# Fitting a nanobody to an Actinomycetes CdiI domain

How can a few antibody loops cover a surface rich in aromatic rings and aliphatic side chains without crowding it or stranding polar groups away from water? That is the problem posed by this site on a CdiI C-terminal domain-containing protein from Actinomycetes. All structures and outcomes here come from computation, and none has been checked by experiment.

Target sequence: MDLIFWTVADYSRSWERALRELEASDNSTSCLISSITDPETANFIFCWPIYREGESVHVQNSIIFLDGLEEEFNPQEPWRYVEARSLVDEDGNQISEWSTTVSEVRRFRESIGGQ

Starting nanobody: EVQLVESGGGLVQAGDSLRLSCTASGRDIGGYAVAWFRQAPGKEREFVSVILPAFGPPDYADSVRGRFSISADSAKNTVYLQMNSLKPEDTAVYYCAVAPAVLFNSGQWGKENSHWGQGTQVTVSS

In silico complex, binder last:
Amino acid sequence: MDLIFWTVADYSRSWERALRELEASDNSTSCLISSITDPETANFIFCWPIYREGESVHVQNSIIFLDGLEEEFNPQEPWRYVEARSLVDEDGNQISEWSTTVSEVRRFRESIGGQ
Amino acid sequence: EVQLVESGGGLVQAGDSLRLSCTASGRDIGGYAVAWFRQAPGKEREFVSVILPAFGPPDYADSVRGRFSISADSAKNTVYLQMNSLKPEDTAVYYCAVAPAVLFNSGQWGKENSHWGQGTQVTVSS
């Protein structure tokens, strides 16, 4: 991760917006951009897809490939590029996943908003 | 403003386990990334492991993946590093550090953006 394209403040604003997206419904998907460089020169970015299922929240680690997109990458809405939740990738490998709750996510969002 | 106290270091033999603790005061760690770094004699400080205590998504350096486990106890404002199957090359001073959560994937936690503990010595004899 470098801080040339996005500052800490840019990441924090992006994360707050993405975490708020999970409050839209009991079954929703969002994405935290964990590392981004200039999209005009980068081929991909790193992200954490986040899947809400009721009160449960599941977090994975993934990559958004920029050169395969049908439209220009929009870093303001990274959840648009997240695939449906799966525990197995295209090659049959297990996908690492961590679980938490909506309550913990809300507390976290409020904490980073105060930073 | 935040103070970090590491504990749990010591002298052990290869193959042993050891658990380090990092207790924070002055601020709730739930909104931060918390990491362990280590510095071996004659080497530069290197990343070991990181966690977001609120989510619990950990990451690890390749050299410790599968042997070390990071966890958090938010009620105690404490992060742990469980070190199993220790090897002599794990010998180092281990430092706990905190930074803004968005720096989770950054390997460059400097004095400008992070707070550091004083470190605890881990020595693994063959």
């Amino acid at each position: 991760m470098d801080l040339i394209f996005w500052t800490v403040a840019d990441y924090s604003r992006s994360w707050e917006r993405a975490l708020r997206e999970l409050e839209a419904s009991d079954n929703s998907t969002s994405c935290l951009i964990s590392s981004i460089t200039d999209p005009e020169t980068a081929n991909f970015i790193f992200c954490w897809p986040i899947y809400r299922e009721g009160e449960s929240v599941h977090v994975q680690n993934s990559i958004i490939f920029l050169d395969g997109l049908e439209e220009e990458f929009n870093p303001q809405e990274p959840w648009r590029y997240v695939e449906a939740r799966s525990l197995v990738d295209e090659d049959g490998n297990q996908i690492s996943e961590w679980s938490t709750t909506v309550s913990e996510v809300r507390r976290f969002r409020e904490s980073i908003g105060g930073q | 403003e935040v103070q970090l106290v590491e504990s749990g270091g010591g002298l052990v033999q290869a193959g042993d386990s050891l658990r380090l603790s990092c207790t924070a005061s002055g601020r709730d760690i739930g909104g931060y990334a918390v990491a362990w770094f280590r510095q071996a004699p004659g080497k530069e400080r290197e990343f070991v492991s990181v966690i977001l205590p609120a989510f619990g998504p950990p990451d690890y350096a390749d050299s410790v993946r599968g042997r070390f486990s990071i966890s958090a106890d938010s009620a105690k404002n404490t992060v742990y590093l469980q070190m199993n199957s220790l090897k002599p090359e794990d010998t180092a001073v281990y430092y706990c550090a905190v930074a803004p959560a968005v720096l989770f994937n950054s390997g460059q936690w400097g004095k400008e953006n992070s707070h550091w503990g004083q470190g605890t010595q881990v020595t693994v004899s063959s």

Numbering runs sequentially along each chain and follows no antibody scheme. Initially, the binder's CDR2 loop lies against target residues including Trp48, Trp98 and Phe108, while CDR3 extends to target Met1, Leu3, Val8 and Trp15. Every mutation is in the binder, and each design is compared with the reference, the best design up to that point.

## G31L+P58E

What happens when CDR1 gains a leucine and a CDR2 proline becomes glutamate?

Result: The pair is favored by the calculation and becomes the reference. Gly31 only skims the target helix around Phe108, whereas Leu31 rests against target Ser111. Glu58 loosens the proline's contact with target Trp98, while binder Pro57 gains target Val59 and binder Ala101 gains target Trp15. Added nonpolar surface may help, though neither mutation is isolated.

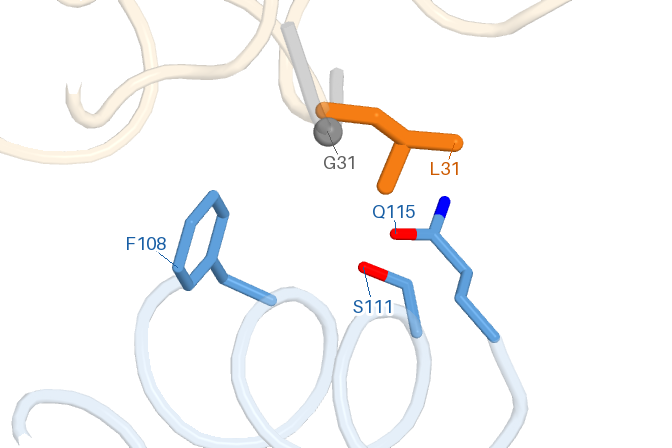
G31L beside target Phe108, Ser111 and Gln115, with the old side chain gray, the new one orange and target residues blue. Only one of the repeated predictions is pictured each time, with dashes for its possible hydrogen bonds; only those that persist from model to model count as bonds in the text.

## G30S

Does a small polar side chain matter at this CDR1 position?

Result: The calculation is essentially indifferent, and the reference stays. Gly30 grazes target Phe108, and Ser30 also brushes target Glu104 and Arg107 without forming a firm contact.

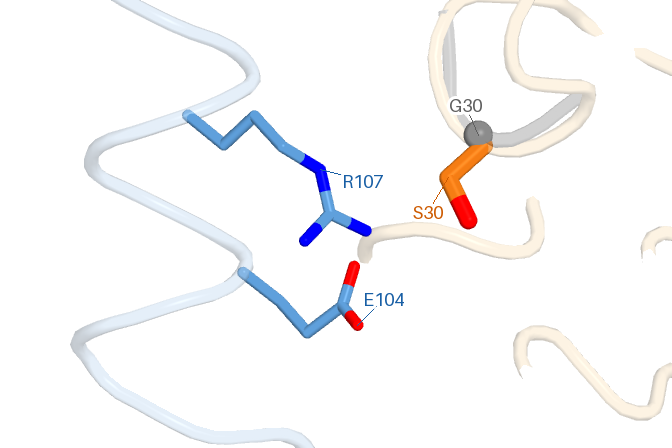
G30S near target Glu104 and Arg107.

## F55L+S106V

How does the binder fare with leucine for a CDR2 phenylalanine and valine for a CDR3 serine?

Result: This design outperforms the reference in silico by a wide margin and replaces it. Phe55 touches target Leu19, Leu32, Val105 and Phe108, while Leu55 keeps only Phe108. Val106 meets target Met1, where the reference's serine has no lasting contact. Binder Leu31 gains target Arg107 and Phe108, although binder Ala101 loses target Trp15. The smaller residue at 55 may let the loops seat better, but the valine could also be responsible.

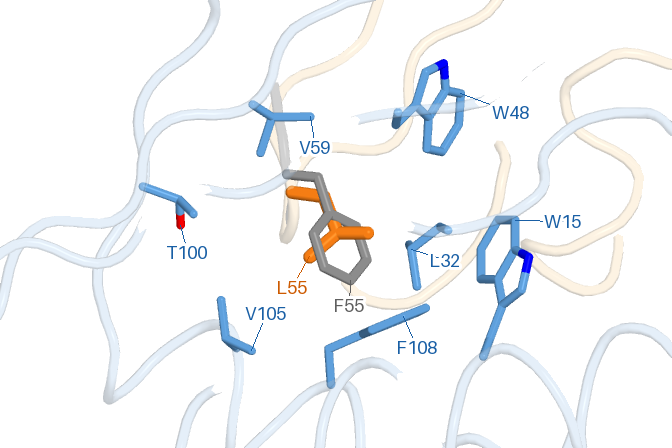
F55L among target Trp15, Leu32, Trp48, Val105 and Phe108.

## L52Y+F104L

What follows from adding a ring in CDR2 and removing one in CDR3?

Result: The combination is predicted to bind more weakly and is set aside. Leu52 touches target Trp15, Trp48 and Phe108, but Tyr52 retains only Trp48. Leu104 keeps the phenylalanine's contact with Trp48 and adds target Trp15 and Ser34. Nearby, binder Val102 loses target Val8, binder Leu103 loses target Leu3, and binder Asn105 loses its hydrogen bond to the target Ser34 backbone, suggesting a displaced CDR3.

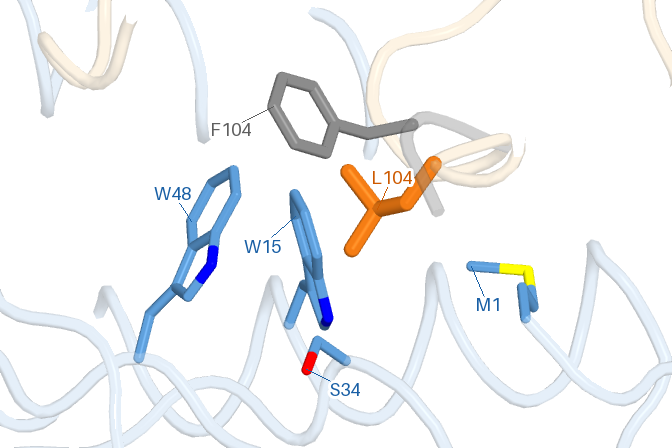
F104L with target Met1, Trp15, Ser34 and Trp48.

## L52Y+F104Y

And if both positions become tyrosine?

Result: The calculation strongly disfavors this design, leaving the reference in place. Both tyrosines contact target Trp48, but binder Asn105 loses its hydrogen bonds to target Ser34, and binder Val102 again leaves target Val8. Alongside Tyr52, tyrosine therefore does worse than leucine at 104, perhaps because its hydroxyl is hard to accommodate.

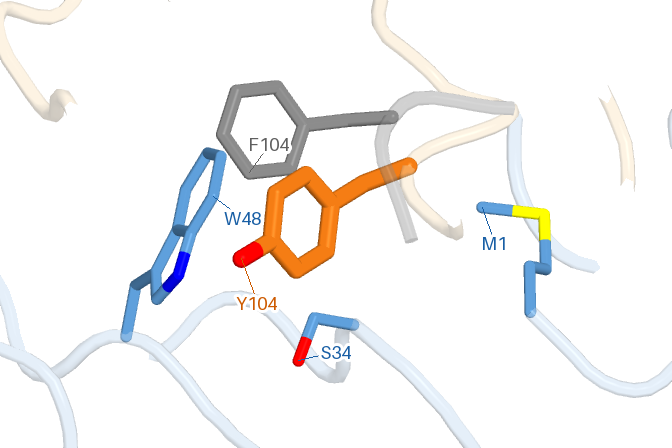
F104Y with target Met1, Ser34 and Trp48.

## L103E

Can glutamate stand in for this CDR3 leucine?

Result: The mutation is computed to be unfavorable and is dropped. Leu103 lies against target Leu3 and Val8, whereas Glu103 merely grazes Val8. Binder Asn105 also loses a hydrogen bond to target Ser34. The likely cost is lost hydrophobic contact, since a carboxylate is a poor partner for aliphatic side chains.

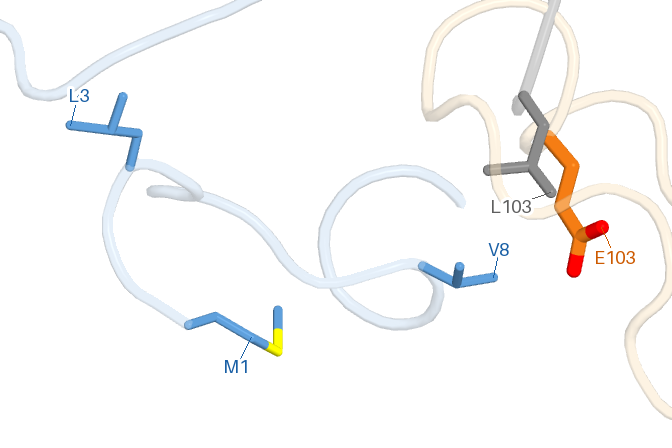
L103E near target Met1, Leu3 and Val8.

## P100I

What does replacing a CDR3 proline with isoleucine do?

Result: It underperforms in silico and is not kept. Pro100 sits against target Gln115, while Ile100 only brushes target Ser12 and Ile112. The binder shifts, making new contacts but separating binder Leu31 and Ala101 from target Phe108, and binder Val102 from target Val8. Proline's constrained backbone may hold the loop in a shape that suits the site.

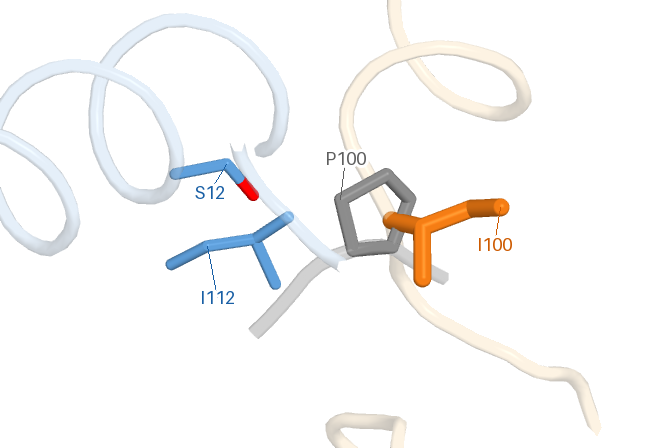
P100I near target Ser12 and Ile112, with the old binder laid onto the new pose.

## G30S

How does this serine behave with Leu55 and Val106 now present?

Result: Here it is predicted to bind more tightly, and the design becomes the reference. Gly30 has no persistent target contact, and Ser30 only skims target Arg107, so contacts do not explain the gain. Serine might restrain the loop, and its earlier neutral outcome suggests that the effect depends on background.

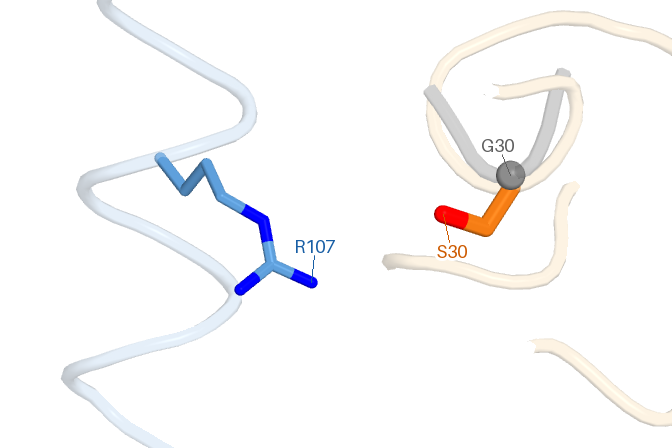
G30S beside target Arg107.

## P57Y+F104K

What comes of tyrosine in CDR2 together with lysine in CDR3?

Result: The pair is computed to be highly unfavorable and is discarded. In the reference, Pro57 nestles against target Trp48, Val59 and Trp98, and binder Phe104 also meets Trp48. The mutant cannot be placed reliably, so its contacts are unknown. Extra bulk at 57 or a charge at 104 could each upset this hydrophobic region.

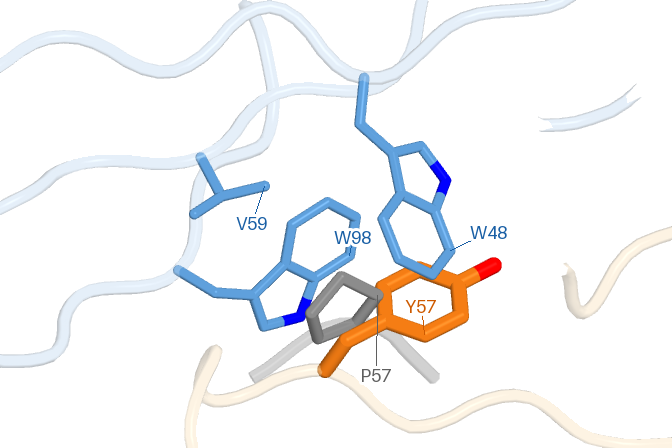
P57Y with target Trp48, Val59 and Trp98.

## G56A+F104E

How does a methyl group in CDR2 combine with an acid in CDR3?

Result: This design underperforms badly in silico, so the reference stands. Ala56 touches target Trp98 but lacks the backbone hydrogen bond that Gly56 makes to it. Glu104 gives up target Trp48 and finds no stable partner. The binder shifts, and its Leu31 loses target Phe108 and Gln115. Either the missing bond or the lost aromatic contact could contribute.

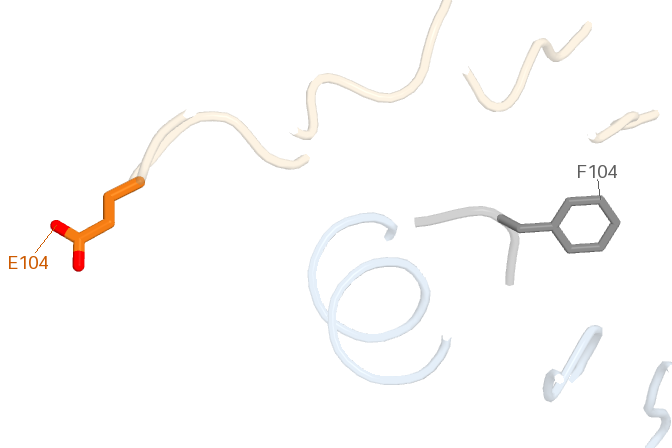
F104E with the old binder laid onto the new pose and no target residue close enough to draw.

## L55W

What does tryptophan do at this CDR2 position?

Result: Much weaker binding is predicted, and Leu55 stays. Leucine contacts target Phe108, and Trp55 adds target Leu19, Leu32, Trp48 and Val59. However, binder Leu52 and Ala54 both lose Phe108, and Ala54 loses its backbone hydrogen bond to target Thr100. The large ring seems to gain contacts at its neighbors' expense, consistent with the earlier gain when Phe55 is replaced.

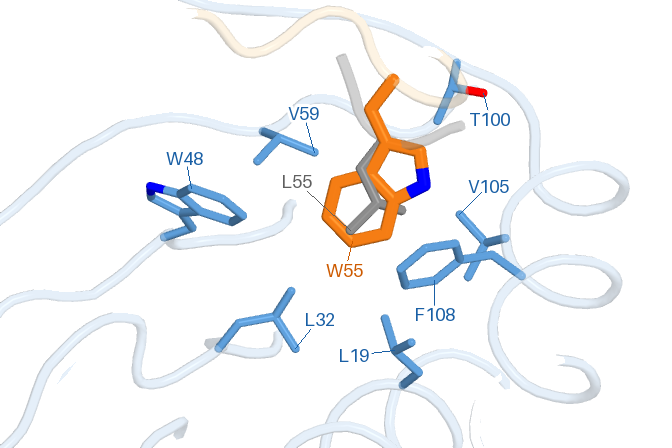
L55W among target Leu19, Leu32, Trp48, Val59, Thr100 and Phe108.

## L103G

What if position 103 has no side chain?

Result: The calculation disfavors the mutation, and it is not carried forward. Gly103 abandons target Leu3 and Val8 and just grazes target Met1. Binder Val102 and Asn105 gain contacts with Met1, but Val102 loses Val8. As with glutamate, the hydrophobic patch appears to lose its cover.

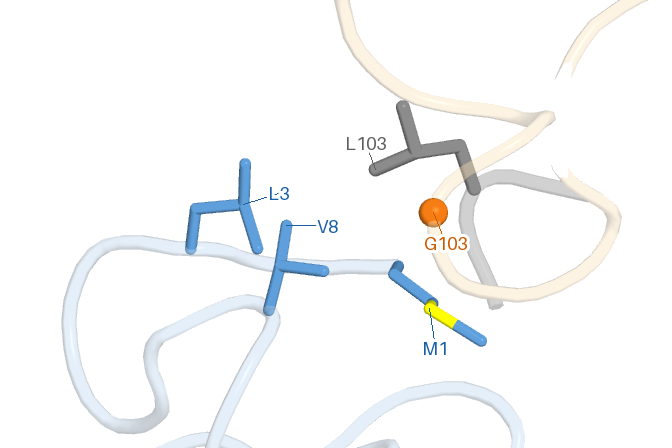
L103G near target Met1, Leu3 and Val8.

## L31N+F104L

How do asparagine in CDR1 and leucine in CDR3 work together?

Result: They underperform sharply in silico, and the reference is unchanged. Asn31 retains the leucine's contacts with target Phe108 and Ser111 and its backbone hydrogen bond to target Gln115, and now hydrogen bonds to target Arg107. Leu104, like Phe104, touches target Trp48. These similar contacts do not explain the drop, although both mutations reduce nonpolar surface.

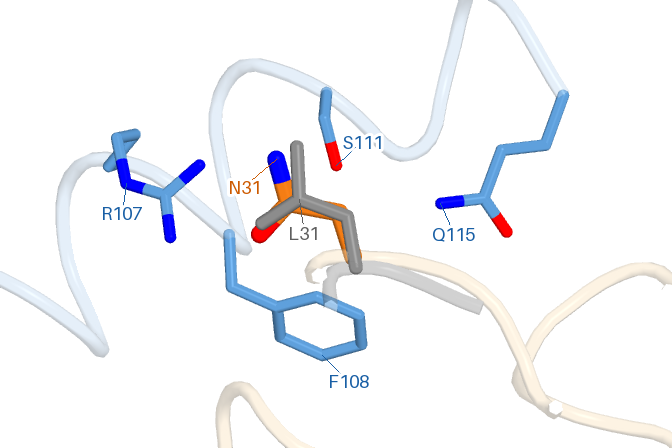
L31N with target Arg107, Phe108, Ser111 and Gln115.

## G56Y+V102Y

What is the effect of tyrosines at two small positions in CDR2 and CDR3?

Result: The design is strongly disfavored by the calculation and is set aside. Tyr56 keeps the backbone hydrogen bond to target Trp98 and spreads over target Trp98, Ser99 and Thr100. Tyr102 adds target Ser12 to the valine's partners, target Val8, Tyr11 and Trp15. Meanwhile, binder Leu31 and Tyr32 lose target Gln115, and binder Pro57 loses target Val59. The added bulk may pry these neighbors away.

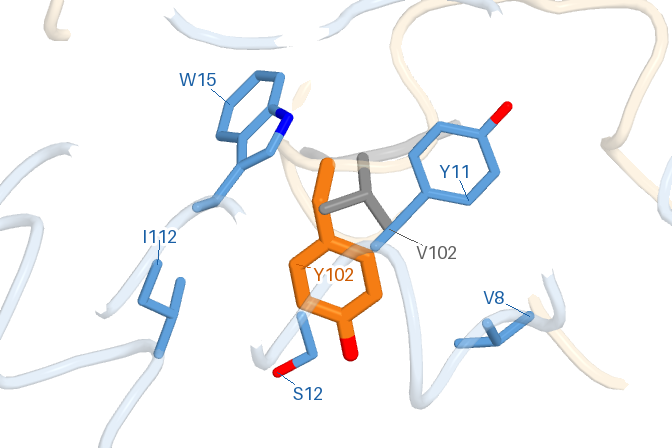
V102Y with target Val8, Tyr11, Ser12 and Trp15.

## A54P+L103A

What happens with proline at 54 and alanine at 103?

Result: Predicted binding is weaker, and neither mutation is kept. Pro54 preserves the alanine's backbone hydrogen bond to target Thr100 and its contact with target Phe108. Ala103 no longer reaches target Leu3 or Val8. Given the other variants at 103, losing leucine is the likelier cause.

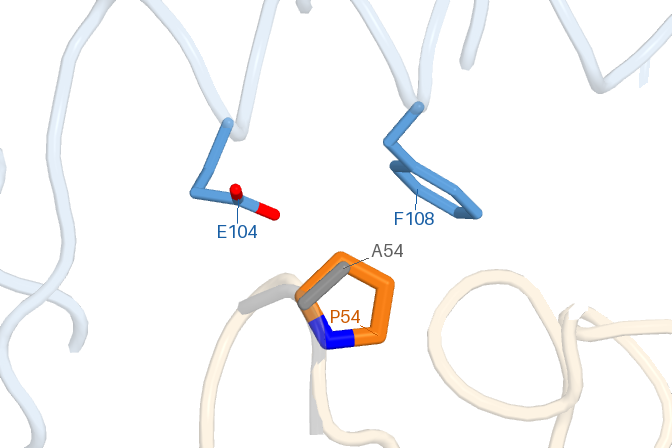
A54P near target Glu104 and Phe108.

## L31R+F104I

How does arginine in CDR1 pair with isoleucine in CDR3?

Result: The pair is computed to be very unfavorable, and the reference remains. Arg31 hydrogen bonds to target Gln115 but gives up the leucine's contacts with target Arg107, Phe108 and Ser111. Binder Tyr32, Pro100 and Ala101 all lose Gln115, while Ile104 still meets target Trp48. A positive charge near Arg107 may be unwelcome, though isoleucine could share the blame.

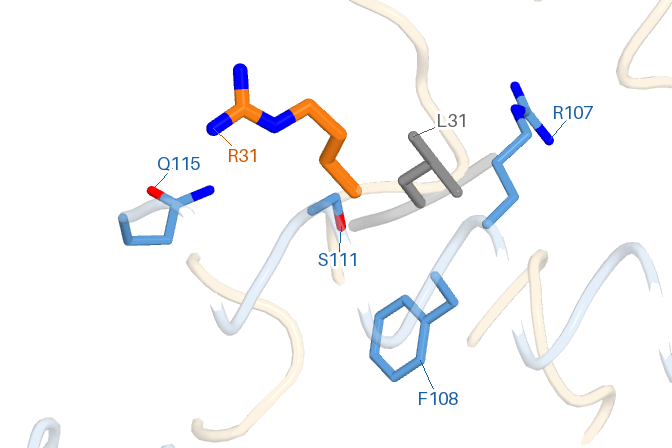
L31R with target Arg107, Phe108, Ser111 and Gln115.

## What the target asks of a binder

The best design overall carries G30S+G31L+F55L+P58E+S106V. It far outperforms the starting nanobody in silico, and its interface is modelled with confidence.

Final nanobody: EVQLVESGGGLVQAGDSLRLSCTASGRDISLYAVAWFRQAPGKEREFVSVILPALGPEDYADSVRGRFSISADSAKNTVYLQMNSLKPEDTAVYYCAVAPAVLFNVGQWGKENSHWGQGTQVTVSS

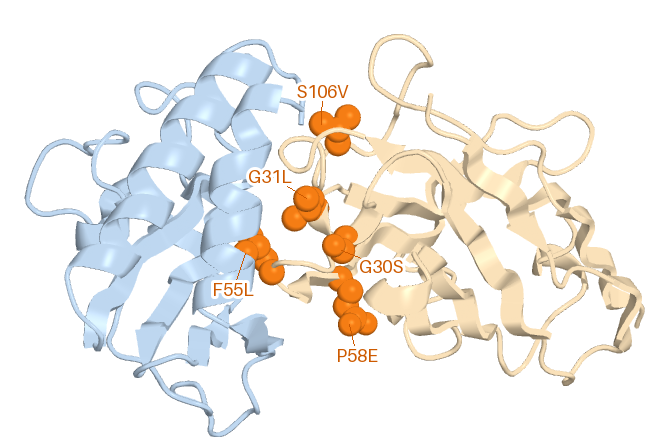
The whole final complex, with the target pale blue, the binder pale orange and side chains that differ from the start as orange spheres.

The predictions favor modestly sized hydrophobic side chains around target Phe108, supplied by binder Leu31, Leu52, Ala54, Leu55 and Ala101. Binder Pro57 fits against target Trp48, Val59 and Trp98. In CDR3, Pro100 is preferred to isoleucine, Val102 covers target Val8, Tyr11 and Trp15, Leu103 covers target Leu3 and Val8, and Val106 meets target Met1. Binder Phe104 lies against target Trp48, and every design replacing it fares worse, though always alongside another mutation.

The modelled polar contacts rely largely on the binder's backbone, with Ala54 bonding to target Thr100, Gly56 to target Trp98, and Leu31 and Ala101 to target Gln115. Binder Asn105 adds hydrogen bonds to target Ser34, and serine is favored at binder position 30 in this background.

The calculations argue against tryptophan at binder position 55 and against shrinking or charging Leu103. Less directly, they discourage tyrosine at binder positions 52, 56, 57 and 102, and polar or charged residues at 31 and 104. They favor side chains that cover the hydrophobic surface while leaving neighboring contacts intact.